# Mutating an antibody interface against a Thermococcus protein

The target was a Nitrosopumilus output domain-containing protein from Thermococcus, possibly a single domain of it.

Target sequence: MSDPRVGSAMVTATAKEILRRLGRPFEATITAYLNSKYDKGIEIIEEDPRKFYSALKELFGEFAAKIFIYNLVAELHLPVKSTEIEDLLQILEEYIGG

Starting antibody Fv, heavy chain (HC) and light chain (LC): VH: EVQLQQSGPELVKPGASVKMSCKASGYILANYRMHWVKQKPGQGLEWIGYINSGKDIIKYNEKFKGKATLTSDKSSSTAYMELSSLTSEDSAVYYCARFRPNVYWGQGTLVTVSA VL: DIVMTQSPATLSVTPGDRVSLSCRASQSIDEFLHWYRQKSHESPRLLIKYATTLESGIPSRFSGSGSGSDFTLSINSVEPEDVGVYYCQNADPSQPTFGSGTKLEIK

In silico complex, binder last:
């Protein structure tokens, strides 16, 4: 059963896990940036995955940001029809209910 | 195929209320935000608010708090908007819309408030 | 609240002209801006998403530029079918407010 609240929680938890595997400084850096810009932490991804992607892009560059989003979609076991960033972001938007 | 089908035009008296509908087909209503937009004759688009029935979130543009009430019925895949205490300023076309991941608009519901 | 300001209010042009429509946000909205065209008695139609990305099925004469608070919609050779009102929209799903519109007319 599709439940956007469950999807939202899964997206946030998975994103945090990927950041933790990269290193605690990575998670801290993006959390501080998001707090400064949007008054939200990693959980902003539940509201707008595109704001999260934009933050990754600004902090770590476009290539790294795209790889992060790809890994996030893959670890959520979501259907990946394309590696294009627009398609990946749409998959996340549908999973979190919007 | 995604479609948003809105209820027909309404002619109502000042002081009354009106409730209009937006039936969503081709997707699960609870998985997306349903937005509502006002357009007075010959004027621009004003965002009213949205309902996210899957997360039980409703957000209003402050201008429309107390004027508009958003609800939904997930079993019929229908979103509703009720306008209260109608005045001539409420005469407009009202759209429902989904903005993400793709943009869809309903055909609009014309509301005319006339004595 | 983020206010979207469009200029000019009305633009009268000859077919074949290159035109530019302006949208300014009262605060930075990064690239999160959409452009729509609305023809008489129709629902708005998405032209450009996220400031610069052309929507599928929209002619390539349309393009968008800008980020932050200043955005431009360009039509490099206006056609008669482009008559209508153009709206910018803050593409924030929590706050998707619209500009006041620019009416495009053919002389």
């Amino acid at each position: 059963m599709s439940d956007p609240r469950v999807g939202s929680a899964m997206v946030t938890a998975t994103a945090k896990e990927i950041l933790r595997r990269l290193g605690r400084p990575f998670e801290a850096t993006i959390t501080a940036y998001l707090n400064s810009k949007y008054d939200k932490g990693i959980e902003i991804i539940e509201e707008d995955p595109r704001k999260f992607y934009s933050a990754l892009k600004e902090l770590f560059g476009e290539f790294a940001a795209k790889i992060f989003i790809y890994n996030l979609v893959a670890e959520l076991h979501l259907p990946v029809k394309s590696t294009e960033i627009e398609d990946l972001l749409q998959i996340l938007e549908e999973y979190i209910g919007g | 195929e995604v479609q948003l089908q809105q209820s027909g035009p309404e002619l109502v008296k000042p002081g009354a209320s009106v409730k209009m509908s937006c039936k969503a087909s081709g997707y699960i209503l609870a998985n997306y935000r349903m937005h509502w937009v006002k357009q007075k004759p010959g004027q621009g688009l004003e965002w009213i608010g949205y309902i996210n029935s899957g997360k039980d979130i409703i957000k209003y543009n402050e201008k429309f708090k107390g004027k508009a009430t958003l609800t939904s019925d997930k079993s019929s895949s229908t979103a509703y908007m009720e306008l209260s205490s109608l005045t001539s300023e409420d005469s407009a076309v009202y759209y429902c819309a989904r903005f993400r991941p793709n943009v869809y608009w309903g055909q609009g519901t014309l509301v005319t408030v006339s004595a | 609240d983020i206010v979207m300001t469009q200029s000019p209010a009305t633009l009268s042009v000859t077919p074949g002209d290159r035109v530019s429509l302006s949208c300014r946000a009262s605060q930075s909205i990064d690239e999160f801006l959409h452009w729509y065209r609305q023809k008489s008695h129709e629902s708005p139609r998405l032209l450009i998403k996220y400031a610069t990305t052309l929507e599928s099925g929209i002619p390539s004469r349309f393009s968008g530029s800008g980020s932050g608070s200043d955005f431009t919609l360009s039509i490099n050779s206006v056609e008669p079918e482009d008559v209508g009102v153009y709206y910018c929209q803050n593409a924030d799903p929590s706050q998707p407010t619209f500009g006041s519109g620019t009416k495009l007319e053919i002389k």

The site was largely helical and rich in charge. HC loops faced target P4, R5 and S8 and the C-terminal stretch from Q90 to G98. LC loops faced target K37 and Y38 and the segment from E47 to S54.

All structures and outcomes described here were computed, and none was measured. Residues are numbered sequentially along each chain, not by an antibody numbering scheme. The starting design served as the initial running best.

## 1. HC R100Q

Mutating R to Q at HC position 100, in CDR-H3, was expected to reduce affinity sharply. Arginine had formed salt bridges with target D48 and E93, whereas neutral glutamine only grazed them. This acidic pair probably needed a positive partner.

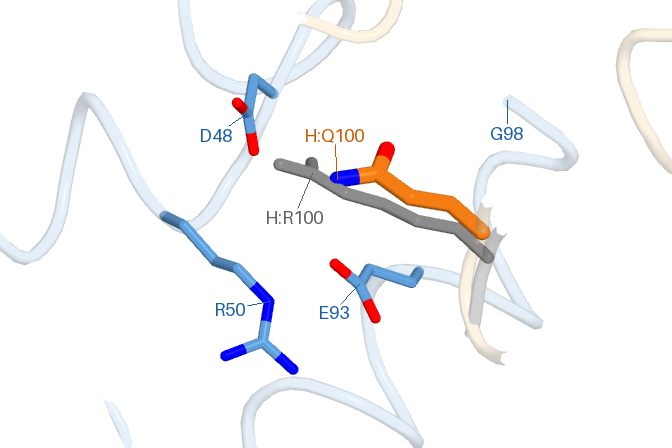
HC R100Q near target D48 and E93, with the old side chain gray, the new one orange and target residues blue. In every panel, a dashed line is a polar contact in that particular model; the description keeps to bonds found in a majority of the models.

## 2. HC P101I

Changing P to I at HC position 101, in CDR-H3, was predicted to be harmless. Proline had rested against target Q90, and isoleucine extended that contact to E93 and E94. The wider contact brought no evident gain, so proline stayed.

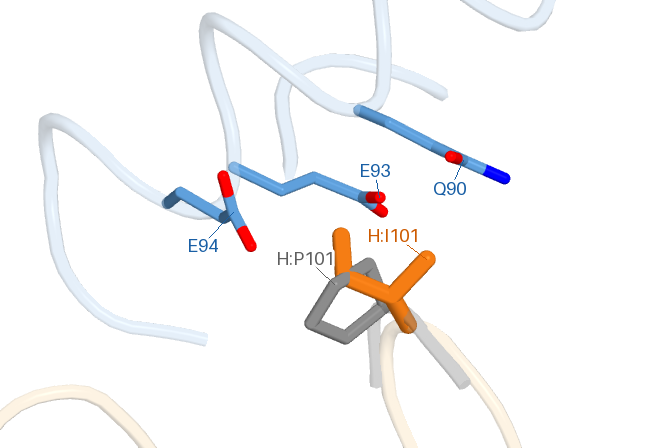
HC P101I beside target Q90, E93 and E94.

## 3. HC K55W

With K to W at HC position 55, in CDR-H2, the modelled interface deteriorated severely. Tryptophan still lay against target P4 and R5, but lost lysine's hydrogen bonds to S8 and the I96 backbone. A bulky, uncharged ring seemed ill suited to these polar groups.

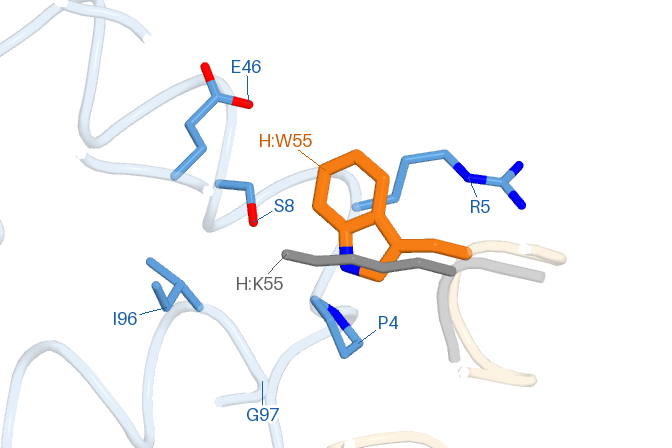
HC K55W among target P4, R5, S8 and I96.

## 4. LC Y50I

The mutation Y to I at LC position 50, in CDR-L2, was predicted to be harmful. Tyrosine had both hydrogen-bonded to target R50 and lain against it, while isoleucine hardly reached it. Aromatic faces pair well with arginine, which may explain the loss.

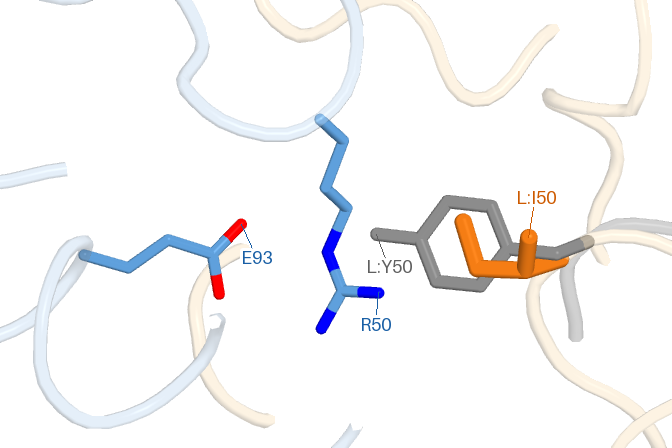
LC Y50I near target R50 and E93.

## 5. LC F32E

Replacing F with E at LC position 32, in CDR-L1, was expected to enhance affinity. Phenylalanine had packed against target R50, K51 and S54. Glutamate instead formed a salt bridge with K51, which apparently outweighed the lost packing and the like charge of nearby target D48. This variant became the running best.

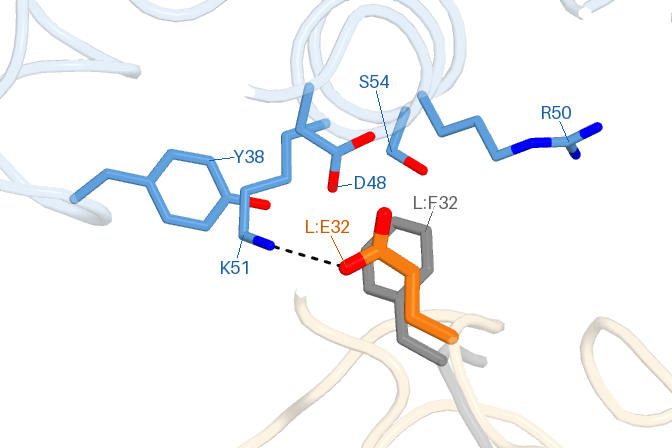
LC F32E among target D48, R50, K51 and S54.

## 6. HC R100K

The modelled interface deteriorated with R to K at HC position 100. Lysine kept the salt bridge to target E93 and touched G98, but lost the bridge to D48. Charge alone seemed insufficient, perhaps because arginine's broad guanidinium group was needed to span both acids.

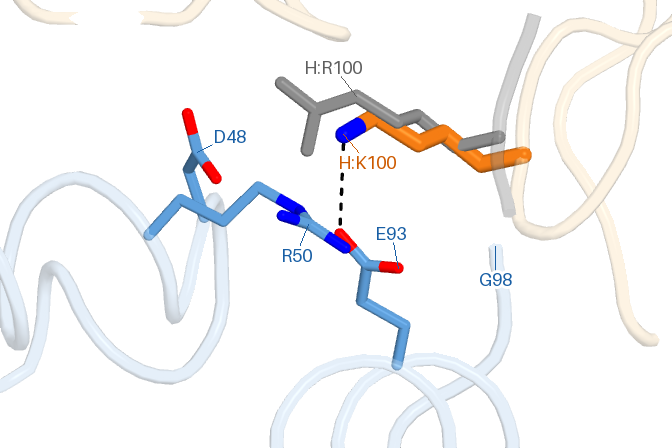
HC R100K near target D48, E93 and G98.

## 7. HC K55R

Substituting K to R at HC position 55 left predicted affinity essentially unchanged. Arginine gave up the hydrogen bonds to target S8 and I96, but bonded to the E46 backbone and formed a salt bridge with its side chain. Either long, basic residue apparently served, and lysine was retained.

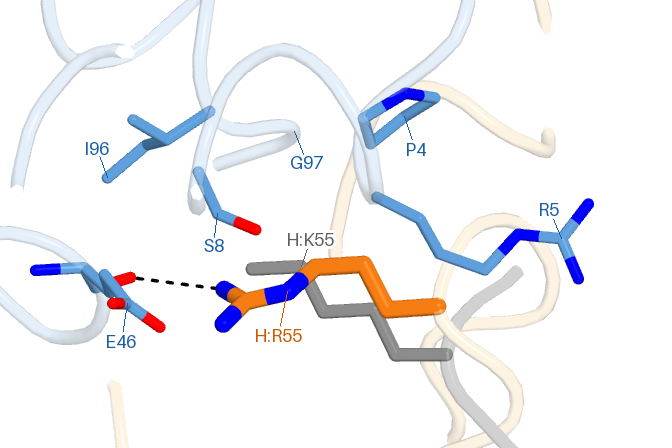
HC K55R among target P4, R5, S8, E46 and I96.

## 8. HC Y32H

The change Y to H at HC position 32, in CDR-H1, was predicted to be harmless. Tyrosine had hydrogen-bonded to target E94 and packed against E94 and G98, while histidine merely brushed G98. Those contacts seemed to contribute little, although tyrosine remained in the running best.

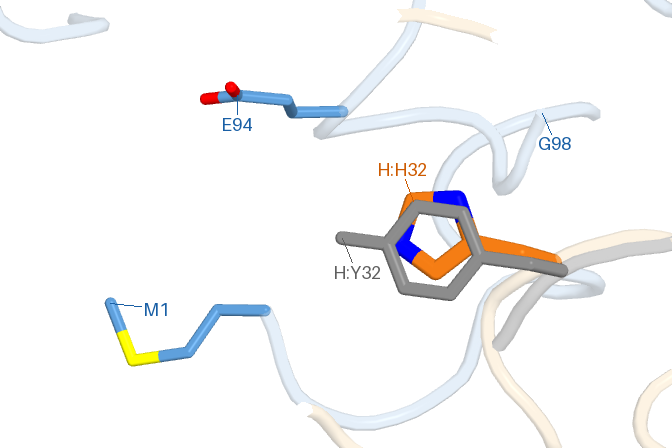
HC Y32H near target E94 and G98.

## 9. LC Y50D

A large drop in affinity was predicted for Y to D at LC position 50. Aspartate made a salt bridge with target R50, but lost the ring's packing and sat near the like-charged target E86. HC R100 also lost its bridge to target D48. Together, these costs probably overwhelmed the new charge pair.

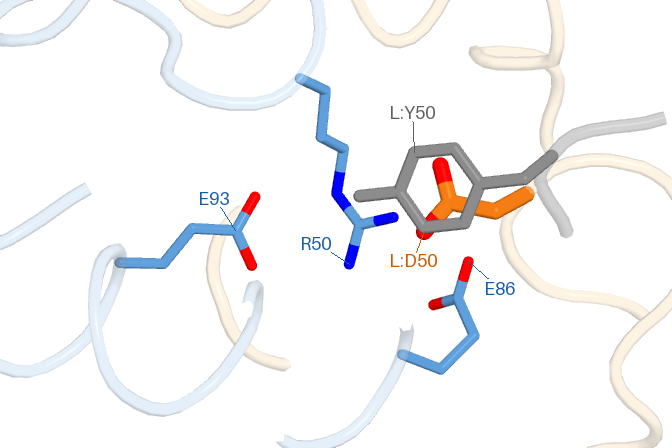
LC Y50D near target R50, E86 and E93.

## 10. LC D30Y

Mutating D to Y at LC position 30, in CDR-L1, was expected to reduce affinity. Aspartate had made a salt bridge with target K37 and a hydrogen bond with Y38. Tyrosine hydrogen-bonded to both and packed against Y38 and S54, but this apparently could not replace the charge pairing.

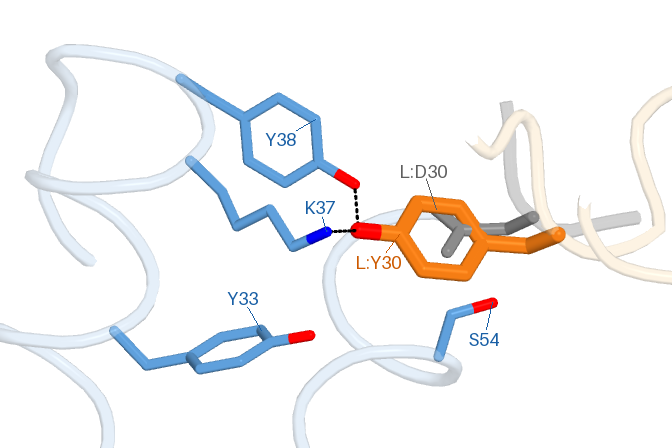
LC D30Y beside target K37, Y38 and S54.

## 11. LC Y50W

With Y to W at LC position 50, the modelled interface improved. Tryptophan lay against target R50 without tyrosine's hydrogen bond, and LC E32 gained packing against target R50 and K51. Given the isoleucine and aspartate results, a broad aromatic face seemed to matter most. This variant, which also carried LC E32, became the running best.

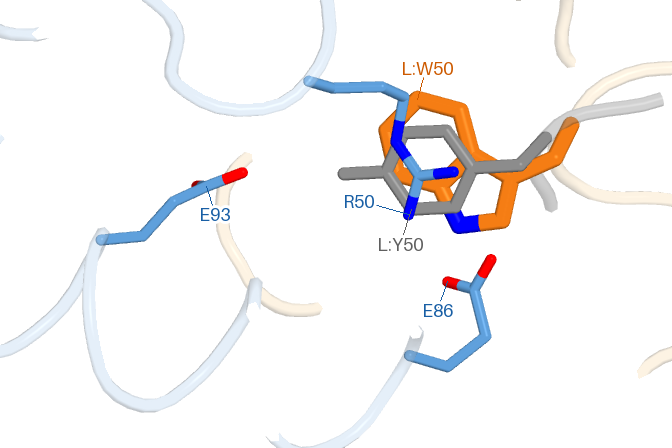
LC Y50W near target R50, E86 and E93.

## 12. LC E32Y

Changing E to Y at LC position 32 was predicted to be harmful. Tyrosine packed well and hydrogen-bonded to target D48 and the K51 backbone, but the salt bridge to K51 disappeared. LC D30 also lost its hydrogen bond to target Y38. As the comparison with phenylalanine had suggested, an acid appeared preferable to a ring.

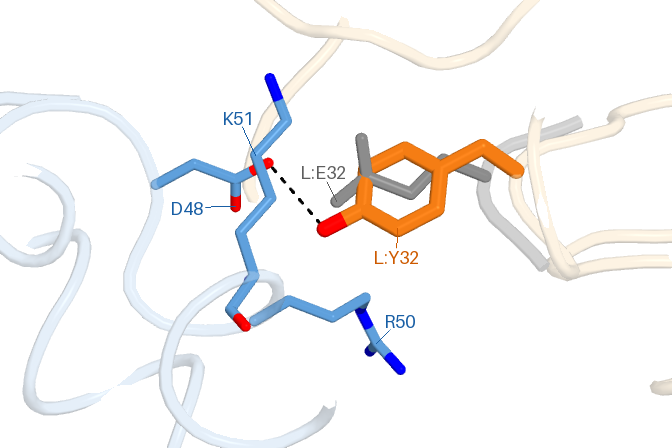
LC E32Y among target D48, R50 and K51.

## 13. HC N52G

The modelled interface deteriorated with N to G at HC position 52, in CDR-H2. Asparagine had hydrogen-bonded to the target G97 backbone, whereas glycine made no lasting contact. HC R33 and K55 also lost packing against target G98 and P4, respectively. Removing the side chain may have loosened this region.

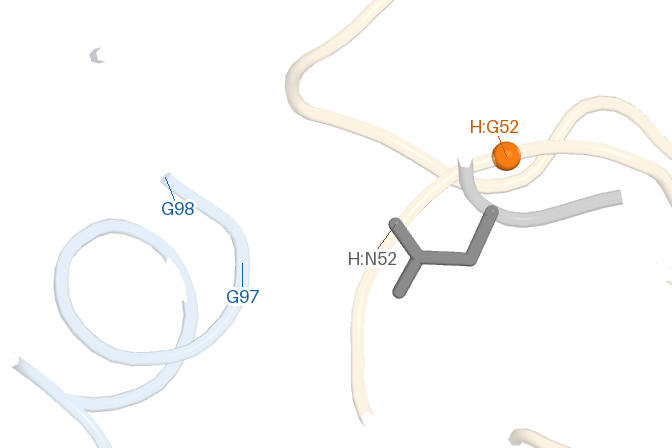
HC N52G near target G97 and G98.

## 14. HC Y32G

Truncating Y to G at HC position 32 made little difference to predicted affinity. Packing against target E94 vanished, leaving only faint contact with G97 and G98. Like histidine, glycine suggested that this side chain was dispensable. The running best was unchanged.

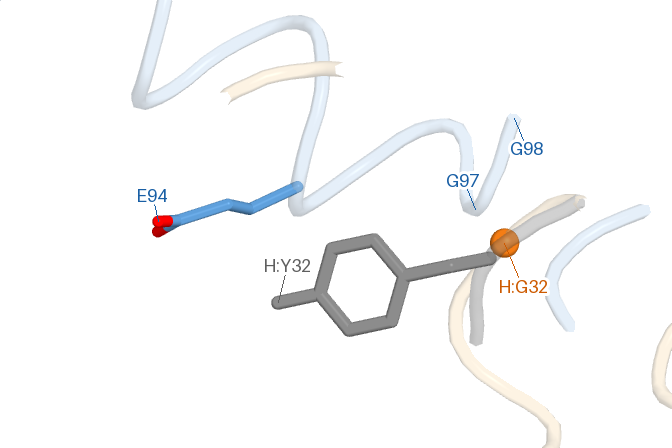
HC Y32G near target E94, G97 and G98.

## 15. HC N52F

The mutation N to F at HC position 52 was expected to enhance affinity. Phenylalanine traded the hydrogen bond to target G97 for packing against P4 and G97, while HC N31 and Y32 gained contacts with the target's C-terminal stretch. Proline and glycine offer good surfaces for a ring, so filling this space probably mattered more than the bond. This variant became the running best.

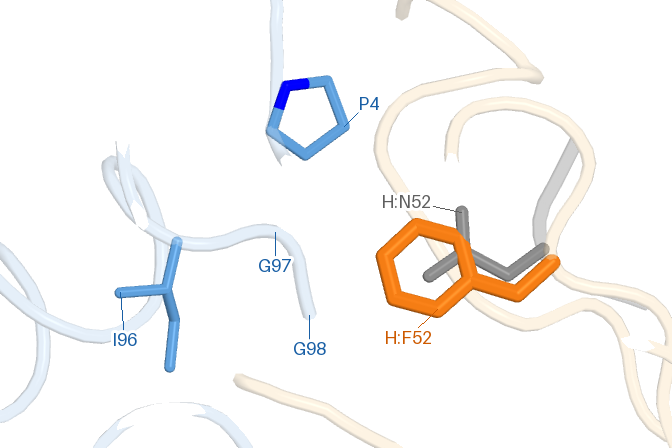
HC N52F beside target P4 and G97.

## The best design and what the target favors

The best design combined LC F32E, LC Y50W and HC N52F. Its interface was modelled with confidence, and its predicted affinity was far better than that of the start.

Final sequences: VH: EVQLQQSGPELVKPGASVKMSCKASGYILANYRMHWVKQKPGQGLEWIGYIFSGKDIIKYNEKFKGKATLTSDKSSSTAYMELSSLTSEDSAVYYCARFRPNVYWGQGTLVTVSA VL: DIVMTQSPATLSVTPGDRVSLSCRASQSIDEELHWYRQKSHESPRLLIKWATTLESGIPSRFSGSGSGSDFTLSINSVEPEDVGVYYCQNADPSQPTFGSGTKLEIK

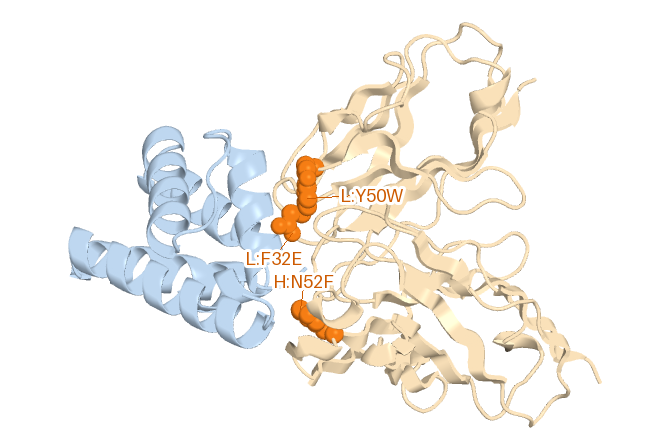
The final complex, with the target pale blue, the binder pale orange and side chains differing from the start as orange spheres.

The predictions favored matched charges at several positions: arginine at HC 100 for target D48 and E93, aspartate at LC 30 for target K37, and glutamate at LC 32 for target K51. HC 55 accepted lysine or arginine, each able to reach polar groups near target P4 and R5.

Aromatic rings were favored at LC 50, where tryptophan covered target R50, and at HC 52, where phenylalanine met target P4 and G97. HC 32 and HC 101 tolerated the mutations tried.

The predictions argued against glutamine or even lysine at HC 100, rings at LC 30, LC 32 and HC 55, glycine at HC 52, and isoleucine or aspartate at LC 50. A new salt bridge or broader packing did not by itself ensure a predicted gain, since its value depended on what it replaced and on the neighboring charges.